The site on 50S ribosomal protein L11 methyltransferase posed a mixed chemical problem: a binder had to cover a broad hydrophobic surface while accommodating an acidic rim and several polar side chains. The starting point was an 87-residue minibinder. All structures and effects described here were computed, and none was measured.

Target sequence: RWIARNGAVRPGAGNNPLGRVLDYGCGSGILAIGAAKFGATDIDAVDIDPAAVESTAQNAQANGVRLSAGLPDKARGEYQTVLANILATPLRVLAPLLCAHVAPGGHLVLAGILERQADELKEAYAPWVQLEVADAEDGWILMTAQR

Starting binder sequence: DEAVIVFVLLRNGVLVHFTVTRSGVRVEEIPLPPDPDAQRRARRRYRELEEEAEAADDDSEEGEARRRLRATARIVFRRLFDLIEDQ

The two are predicted to dock like this:
Amino acid sequence: RWIARNGAVRPGAGNNPLGRVLDYGCGSGILAIGAAKFGATDIDAVDIDPAAVESTAQNAQANGVRLSAGLPDKARGEYQTVLANILATPLRVLAPLLCAHVAPGGHLVLAGILERQADELKEAYAPWVQLEVADAEDGWILMTAQR
Amino acid sequence: DEAVIVFVLLRNGVLVHFTVTRSGVRVEEIPLPPDPDAQRRARRRYRELEEEAEAADDDSEEGEARRRLRATARIVFRRLFDLIEDQ
């Protein structure tokens, strides 16, 4: 339990349930920064757009959190939590790459998907993981898997 | 600088307030009083603030992008809270 309730202690990646975090397609950094506020200390935030990388780095600094922002080749190895909030077409193409980054027992969390697109993502990811619809808001769904 | 996205999540007596503007992203943890009645009043007040921000969205492409990002980020963060609480 990582409960120094006054925020005095946030355990390192070994004690945080999110573990090592990848935010693929980080944009403004909102997901990566939020993960850091929730106690994650080992975060790679990547985007193909250099302007997004710069925005993420600046926003992290403004929020007093530490993360590593870069182009996609900065994502290395396996992560206990892999986040991607990008549109369904790129998500389908990225299935083998994103799934390869998920550590054993790790979580894949996909957003940016319309309800009608759930089956096409399940099929695209089926060789690696069994995606399920875990949540929805305003016609947008969250799809998750655990490796 | 006008807020583009505002939403609030409640976790273990702490509100996590997310604000996106043209100039950046701000994420704040706001502890709530321990009194159960005060916590219920705070939850209602912050839900009213979210509803006010949502009511300001229009039907423009920009308004639709704001609704999309608010919805998609919120459901990711609900999941992250669940993963943390399971430990």
């Amino acid at each position: 339990r990582w409960i120094a309730r006054n925020g005095a202690v946030r355990p390192g990646a070994g004690n945080n349930p999110l573990g090592r975090v990848l935010d693929y397609g980080c944009g403004s950094g909102i997901l990566a920064i939020g993960a850091a506020k929730f106690g994650a200390t080992d975060i790679d935030a990547v985007d193909i757009d250099p302007a997004a990388v710069e925005s993420t780095a600046q926003n992290a600094q403004a929020n007093g959190v530490r993360l590593s922002a870069g182009l996609p080749d900065k994502a290395r190895g396996e992560y206990q939590t892999v986040l991607a909030n990008i549109l369904a077409t790129p998500l389908r193409v990225l299935a083998p790459l994103l799934c390869a980054h998920v550590a054993p027992g790790g979580h894949l969390v996909l957003a940016g998907i319309l309800e009608r697109q759930a089956d096409e993502l399940k099929e695209a990811y089926a060789p690696w993981v069994q995606l399920e619809v875990a949540d929805a808001e305003d016609g947008w769904i969250l799809m998750t898997a655990q490796r | 600088d006008e807020a583009v996205i505002v939403f609030v999540l409640l976790r273990n007596g702490v509100l996590v307030h997310f604000t996106v503007t043209r100039s950046g992203v701000r994420v704040e943890e706001i502890p709530l009083p321990p009194d159960p009645d005060a916590q219920r009043r705070a939850r209602r007040r912050y839900r009213e603030l979210e509803e006010e921000a949502e009511a300001a969205d229009d039907d423009s492409e920009e308004g639709e992008a704001r609704r999309r990002l608010r919805a998609t980020a919120r459901i990711v963060f609900r999941r992250l809270f669940d993963l943390i609480e399971d430990q």

The binder's second helix lay across the target's Leu31, Phe38, Trp140 and Leu142 and presented arginines to the acidic Asp135 and Glu137. Its sheet covered the target's Ile30, with the third strand making backbone hydrogen bonds to the target's Asn59 and Asn63. Every substitution was in the binder, and each mutant was built on the best design so far and compared with it.

The first mutant combined Thr72Arg and Arg78Leu in the second helix. Thr72 had hydrogen-bonded to the target's Asn85 and touched Trp140, while Arg78 had formed salt bridges with the target's Asp135 and Glu137. The predicted binding outcome, relative to the start, was a large loss. The binder could not be placed reliably. Crowding at threonine's small polar site and removal of charge pairing were both plausible causes.

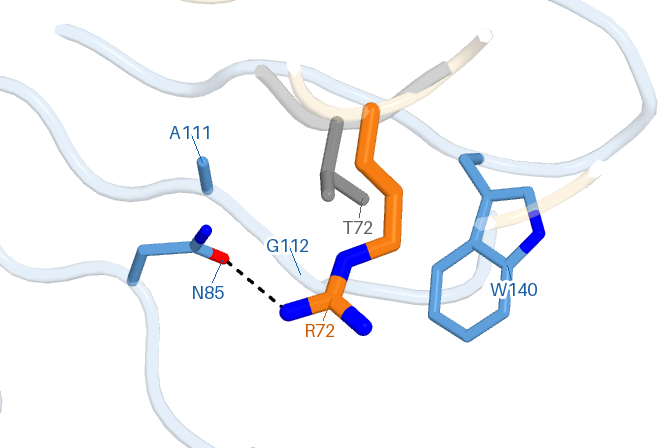
Thr72Arg is shown with the old side chain gray, the new one orange, and target residues Asn85, Ala111, Gly112 and Trp140 blue. The close-ups each come from a single predicted structure, whose polar contacts are dashed; the text goes by what most predictions agree on, which may be fewer bonds.

Val76Leu and Phe77Arg changed the middle of that helix. Val76 had contacted the target's Leu31 and Leu142, and Phe77 its Ile30, Leu31, Gly34 and Phe38. The complex was predicted to be much looser. No dependable binding mode emerged, perhaps because arginine brought a charge to a nonpolar patch, although the larger leucine could have contributed.

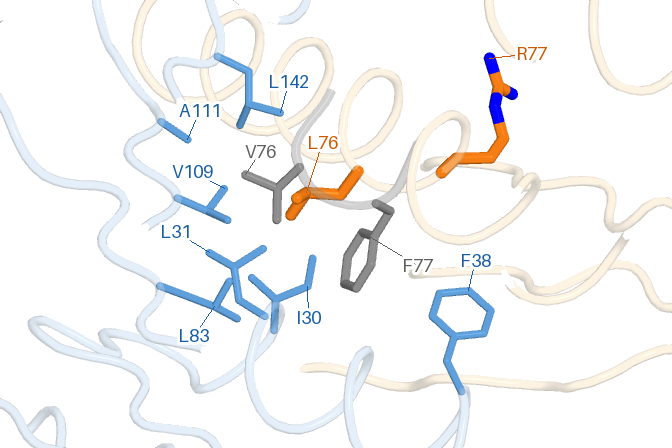
Val76Leu and Phe77Arg appear with target residues including Ile30, Leu31, Phe38 and Leu142.

Leu10Val shortened a first-strand residue that had no consistent contact with the target. I called it a winner for predicted binding, and it was carried forward. Valine also stayed off the target, and the binder's Glu29 lost a salt bridge to the target's Arg10, so the contacts did not explain the gain. Valine's preference for strands may have helped the fold.

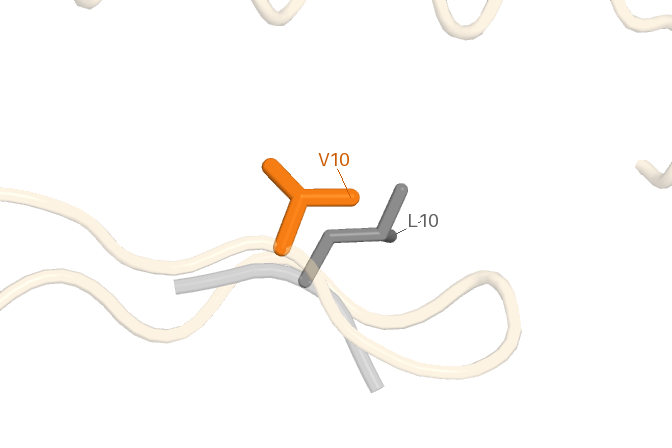
Leu10Val is shown with no target residue near enough to draw.

The next mutant carried Phe18Arg and Gly24Pro in the sheet, and Glu64Asp and Arg79Lys in the second helix. Phe18 had rested on the target's Ile30, Gly24 had grazed its Asn59, and Arg79 had lain across its Val109, Leu142 and Thr144; Glu64 had no regular partner. Predicted binding moved sharply downward. Lys79 kept arginine's contacts and Pro24 touched only lightly, but Arg18 left the target. Lost hydrophobic cover was a likely cause, as was proline's poor fit in a strand.

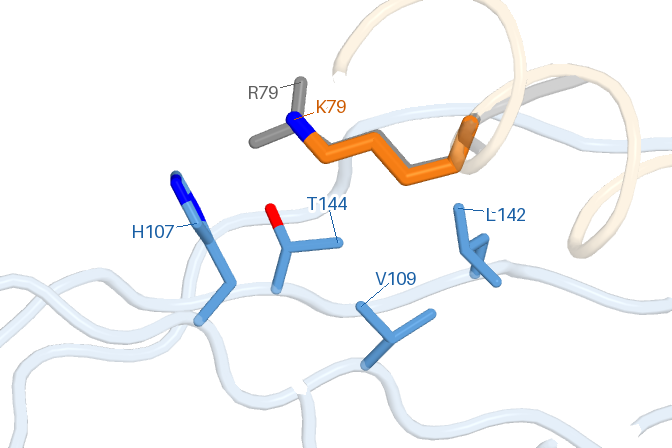
Arg79Lys is shown beside the target's His107, Val109, Leu142 and Thr144.

Val14Ile, Phe18His, Val25Ile and Leu80Lys came together. In the sheet, Val14 had been clear of the target, Phe18 had met its Ile30, and Val25 its Ser28, Ile30 and Asn59. Helical Leu80 had touched the target's Phe38 and Leu83. The call on modelled binding was strongly unfavorable. His18 only brushed the target's Gly34, Ile25 lost the backbone hydrogen bond to its Asn59, and Lys80 moved to its Val109. Polar groups probably suited this hydrophobic face poorly.

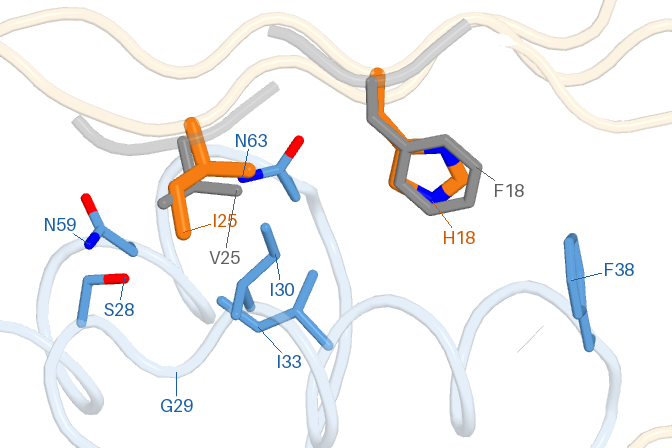
Val25Ile and Phe18His appear with target residues including Ile30, Phe38, Asn59 and Asn63.

Phe77Leu and Arg79His altered the second helix, where Phe77 had covered the target's Ile30, Leu31, Gly34 and Phe38, and Arg79 its Val109, Leu142 and Thr144. The pair was a gain for predicted binding, and both were kept. His79 retained arginine's partners, while Leu77 gave up the target's Ile30, which the binder's Ala73 now reached. The binder's Glu29 and Arg74 also settled against the target's Lys37 and Glu137, respectively. Smaller side chains may have seated the helix better, though neither was tested alone.

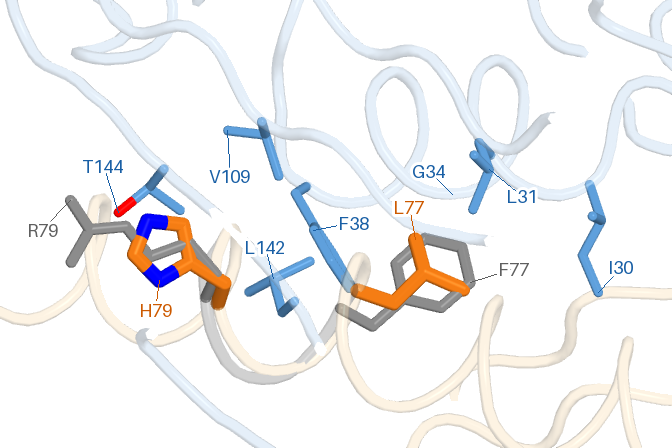
Phe77Leu and Arg79His are shown with target residues including Leu31, Phe38, Val109 and Leu142.

Another mutant combined Glu29Ala in the third strand with helical Val76Leu, Leu77Ile and Ile84Pro. Glu29 had formed a salt bridge with the target's Lys37. Val76 had touched the target's Leu31, Val109 and Leu142, Leu77 its Leu31, Gly34 and Phe38, and Ile84 its Trp2, Pro17, Leu18 and Phe38. Against the best design so far, the computed outcome was a large loss. The binder shifted, and although Leu76 reached more of the target, Ile77 left Phe38 and both Ala29 and Pro84 disengaged. Proline probably disturbed the helix end while removing a hydrophobic anchor.

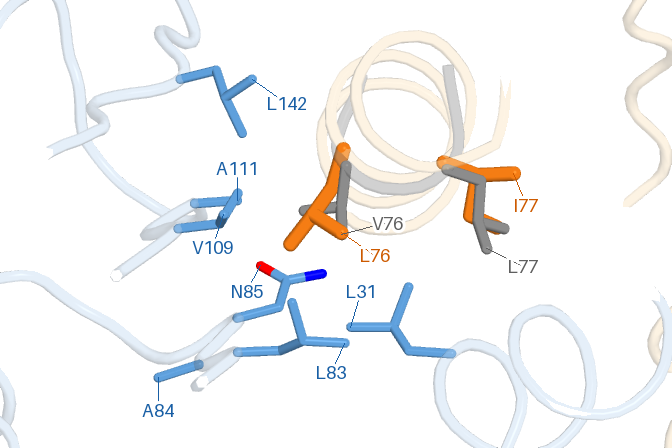
Val76Leu and Leu77Ile appear with target residues including Leu31, Leu83, Val109 and Leu142.

Glu29Ser and Leu83Lys replaced the partner of the target's Lys37 and a late helical residue lying against its Leu18 and His107. The complex was predicted to be about as tight as before, and neither was kept. Ser29 made no lasting contact and Lys83 only skimmed the surface, suggesting that both original interactions were dispensable.

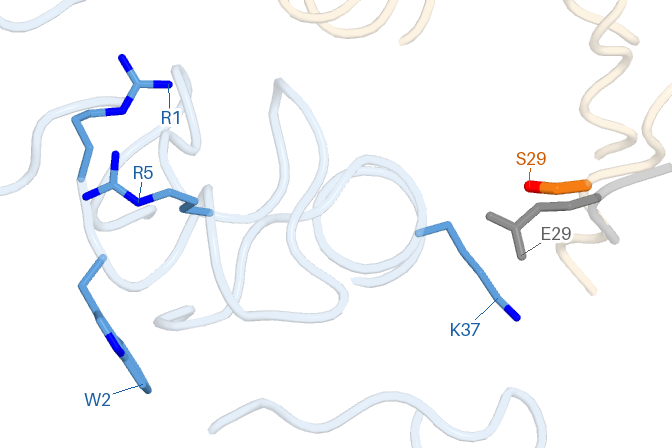
Glu29Ser is shown near the target's Arg1, Trp2, Arg5 and Lys37.

Asn12Asp added a negative charge to a binder loop that had not engaged the target. I called it neutral for predicted binding, and it was not adopted. Aspartate found no stable partner either, which probably explained the indifference.

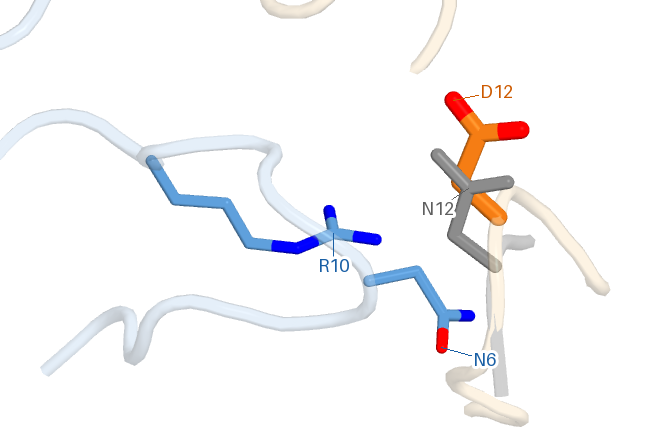
Asn12Asp appears with the target's Asn6 and Arg10.

Phe18Met and Glu29Arg changed the sheet, where Phe18 now touched the target's Ile30 and Phe38, and Glu29 paired with its Lys37. The direction for computed binding was downward. Met18 held only the target's Ile30, which the binder's Phe7 released, and Arg29 lay against Lys37 without a salt bridge. Since serine had been tolerated at position 29, charge repulsion or the missing aromatic ring seemed likelier causes than the lost bridge.

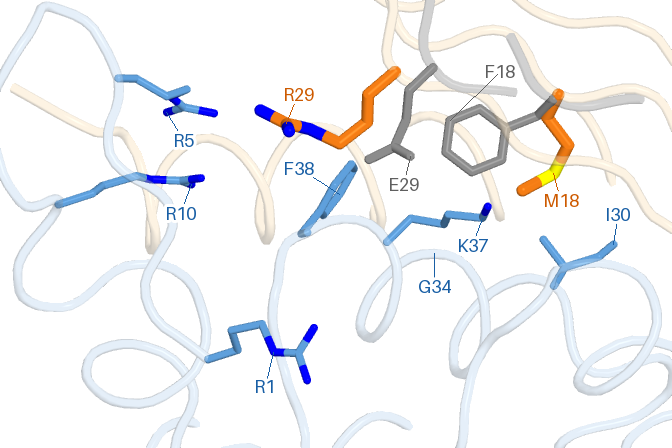
Glu29Arg and Phe18Met are shown with target residues including Ile30, Lys37 and Phe38.

Leu9Met and Leu83Met exchanged a first-strand leucine that had grazed the target's Phe38 and the helical one beside its Leu18 and His107. The verdict on predicted binding was neutral, and the leucines stayed. Each methionine reproduced the old contacts, as might be expected of a flexible nonpolar side chain of similar size.

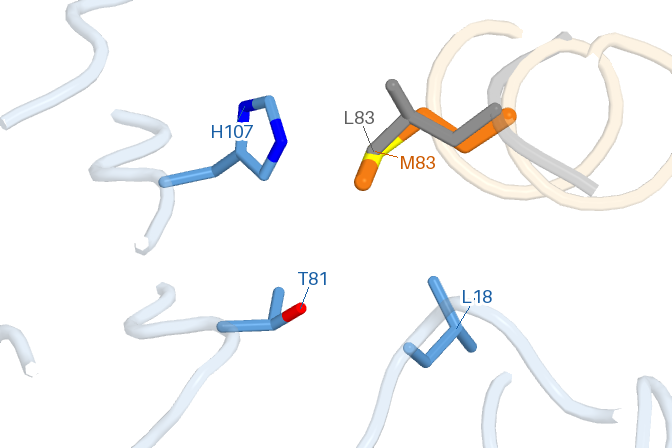
Leu83Met appears beside the target's Leu18, Thr81 and His107.

Val25Leu, Arg68Glu, Leu77Ile and Leu83Ala spanned sheet and helix. Val25 had contacted the target's Ser28, Ile30 and Asn59, Arg68 its Trp140, Leu77 its Leu31, Gly34 and Phe38, and the binder's Leu83 its Leu18 and His107. The set was a large loss for modelled binding. Leu25 traded the target's Ser28 for Ile33, Ile77 lost its hold on Gly34, and Ala83 fell out of contact. Glu68 still touched the target's Trp140, but its charge may have been unwelcome near the acidic rim, and beta-branched isoleucine may have suited the helix poorly.

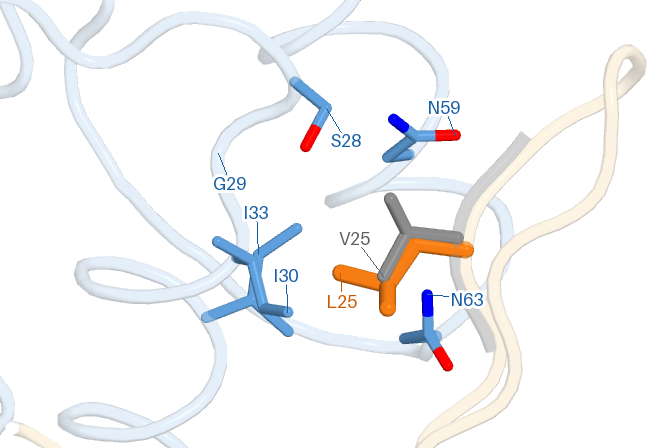
Val25Leu is shown with target residues including Ser28, Ile30, Ile33 and Asn59.

Val16Ile and Glu29Ile in the sheet accompanied Ala73Gly and Leu80Phe in the helix. Val16 had touched the target's Phe38, Glu29 its Lys37, Ala73 its Ile30, and Leu80 its Phe38 and Leu83. The predicted binding outcome was a loss. Ile29 gained the target's Gly7, Ala8 and Val9, and Phe80 its Leu18 and Ala35, but the binder's Phe18, Val76 and Leu83 each lost some contact. Glycine may have destabilized the helix, or the bulky ring may have displaced its neighbors.

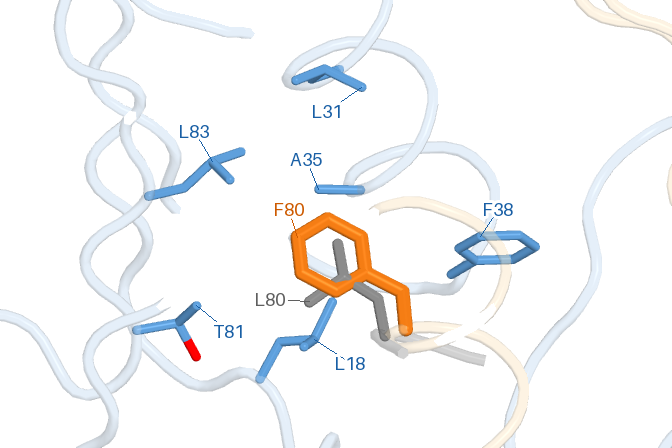
Leu80Phe appears with target residues including Leu18, Ala35, Phe38 and Leu83.

Glu29Leu, Leu77Arg, Leu83Pro and Ile84Glu followed. Glu29 had paired with the target's Lys37, while the helical residues had together covered a surface including its Pro17, Leu18, Leu31 and Phe38. The complex was expected to be far looser. Its geometry was too uncertain to assign contacts, but charges facing hydrophobic surface and a proline within the helix were both likely liabilities.

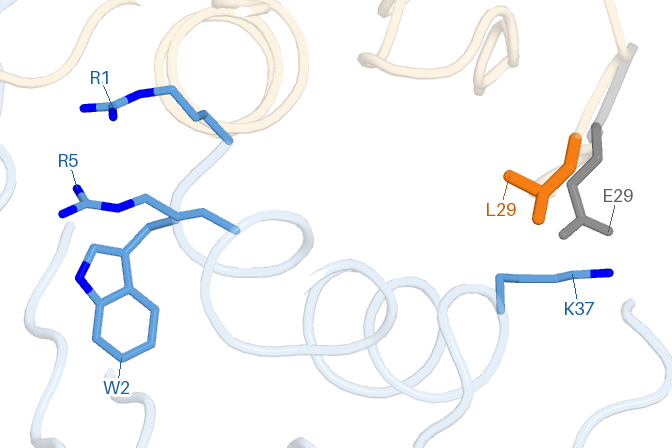
Glu29Leu is shown with the target's Arg1, Trp2, Arg5 and Lys37.

Glu28Arg and Glu29Ala in the third strand came with Arg43Ile in the first helix and Ile75Leu in the second. Glu28 and Arg43 had lacked regular target partners, Glu29 had paired with the target's Lys37, and Ile75 had touched its Asp135, Ile141 and Leu142. I called this mutant a winner for predicted binding, and all four substitutions were carried forward. Leu75 additionally reached the target's Ala136, Glu137 and Trp140. Ala29 made a backbone-to-backbone hydrogen bond with the target's Gly7 and nestled against Ala8 and Val9, while the binder's Val14 and Pro31 met the target's Ala4. Arg28 only brushed the target and Ile43 stayed clear. Closer strand contact and broader helix packing were plausible reasons, but Glu29Ala had also appeared in a losing mutant, and no substitution could take sole credit.

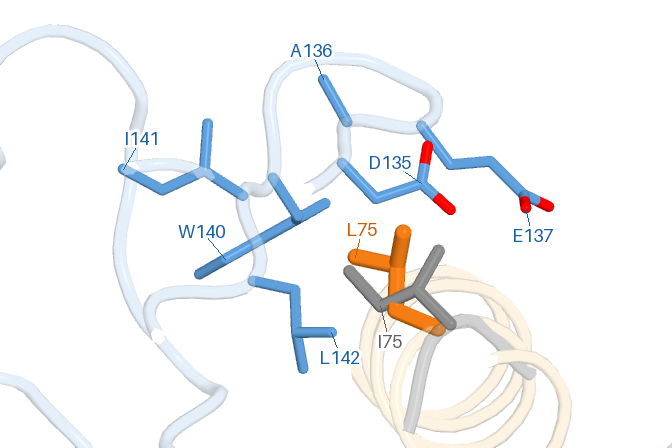
Ile75Leu appears with target residues including Asp135, Glu137, Trp140 and Leu142.

Asp86Met changed the binder's tail, where aspartate had touched the target's Arg1 and hydrogen-bonded to its backbone. Predicted binding showed no clear movement, and aspartate stayed. Methionine merely grazed that residue, suggesting that the hydrogen bond contributed little.

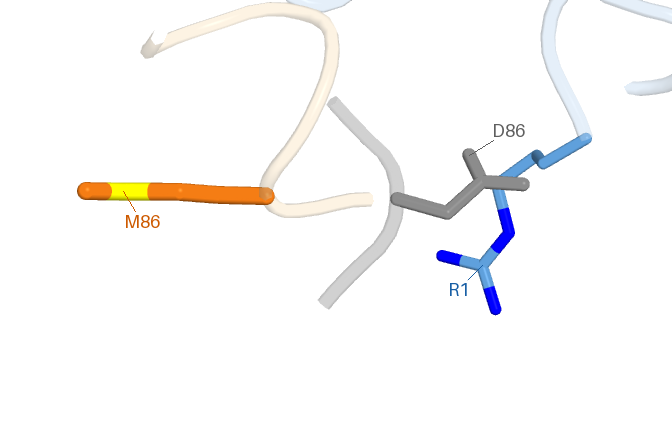
Asp86Met is shown beside the target's Arg1.

His79Phe replaced the helical residue lying on the target's Val109, Leu142 and Thr144. The call on computed binding was neutral, so histidine remained. Phenylalanine kept the same partners, implying that the position served for packing and did not need histidine's polarity.

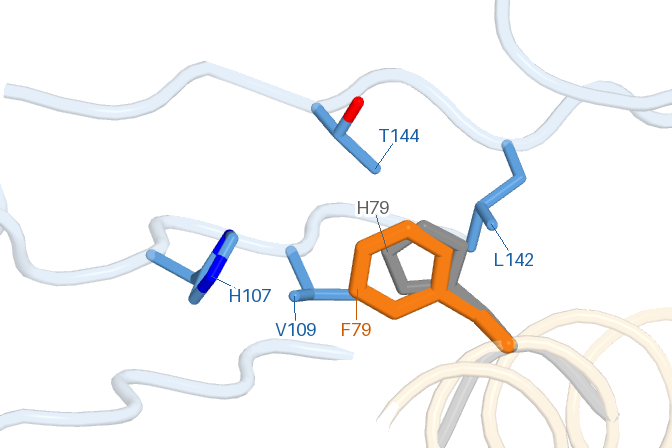
His79Phe appears with the target's His107, Val109, Leu142 and Thr144.

Ala71Lys and Arg74Asn lay where the helix faced the acidic rim. Ala71 had touched the target's Glu137 and Trp140, and Arg74 had formed a salt bridge with that glutamate. The pair was a large loss for predicted binding. Lys71 gained a salt bridge to the target's Asp138, but Asn74 lost contact. The new pairing apparently could not replace the old, or lysine was too bulky for alanine's place.

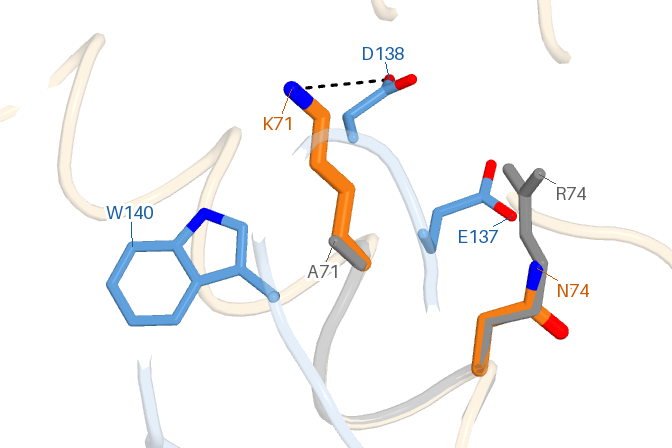
Ala71Lys and Arg74Asn are shown with the target's Glu137, Asp138 and Trp140.

Ile30Ala and Asp86Ser altered the third strand and tail. The binder's Ile30 had lightly touched the target's Ala4, and Asp86 had hydrogen-bonded to its Arg1. The modelled binding outcome was a loss. Ser86 disengaged, and although Ala30 still grazed the target's Ala4, the binder's Val14 and Pro31 left it. Because methionine had been tolerated at position 86, weaker support for the sheet seemed the likelier cause, though this was not isolated.

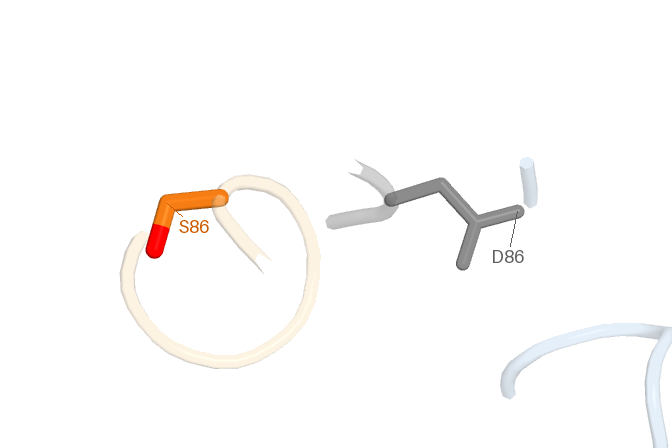
Asp86Ser is shown with the old binder laid onto the new pose and no target residue close enough to draw.

The best design overall carried Leu10Val, Glu28Arg, Glu29Ala, Arg43Ile, Ile75Leu, Phe77Leu and Arg79His. It was predicted to bind far better than the start, with a confidently modelled interface.

Final binder sequence: DEAVIVFVLVRNGVLVHFTVTRSGVRVRAIPLPPDPDAQRRAIRRYRELEEEAEAADDDSEEGEARRRLRATARLVLRHLFDLIEDQ

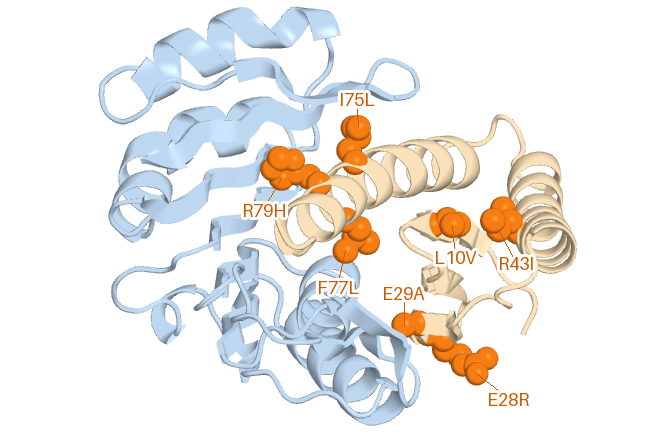
The final complex is shown with the target pale blue, the binder pale orange, and side chains that differ from the start as orange spheres.

The predictions favored an unbroken helix with a hydrophobic face: binder Leu75, Val76, Leu77, Leu80, Phe81 and Ile84, spread from the target's Trp140 and Leu142 across Leu31 to Phe38 and Leu18. Binder position 79 accepted histidine or phenylalanine. At the polar edge, the favored designs kept small Ala71, Thr72 for the target's Asn85, and Arg74 and Arg78 for its Asp135 and Glu137 patch.

In the binder's sheet, the predictions favored aromatic Phe18 over the target's Ile30, Val25 and Val27 with their backbones bonded to the target's Asn59 and Asn63 region, and a small Ala29 close to its Gly7. Binder Val10, and possibly Ile30, mattered despite little direct contact, whereas positions 12, 83 and 86 tolerated some change. The features to avoid, inferred from combined substitutions, were charges at binder positions 18, 77, 80 and 84, proline or glycine in the contacting helix, isoleucine at 77, and removal of the arginines facing the acidic rim.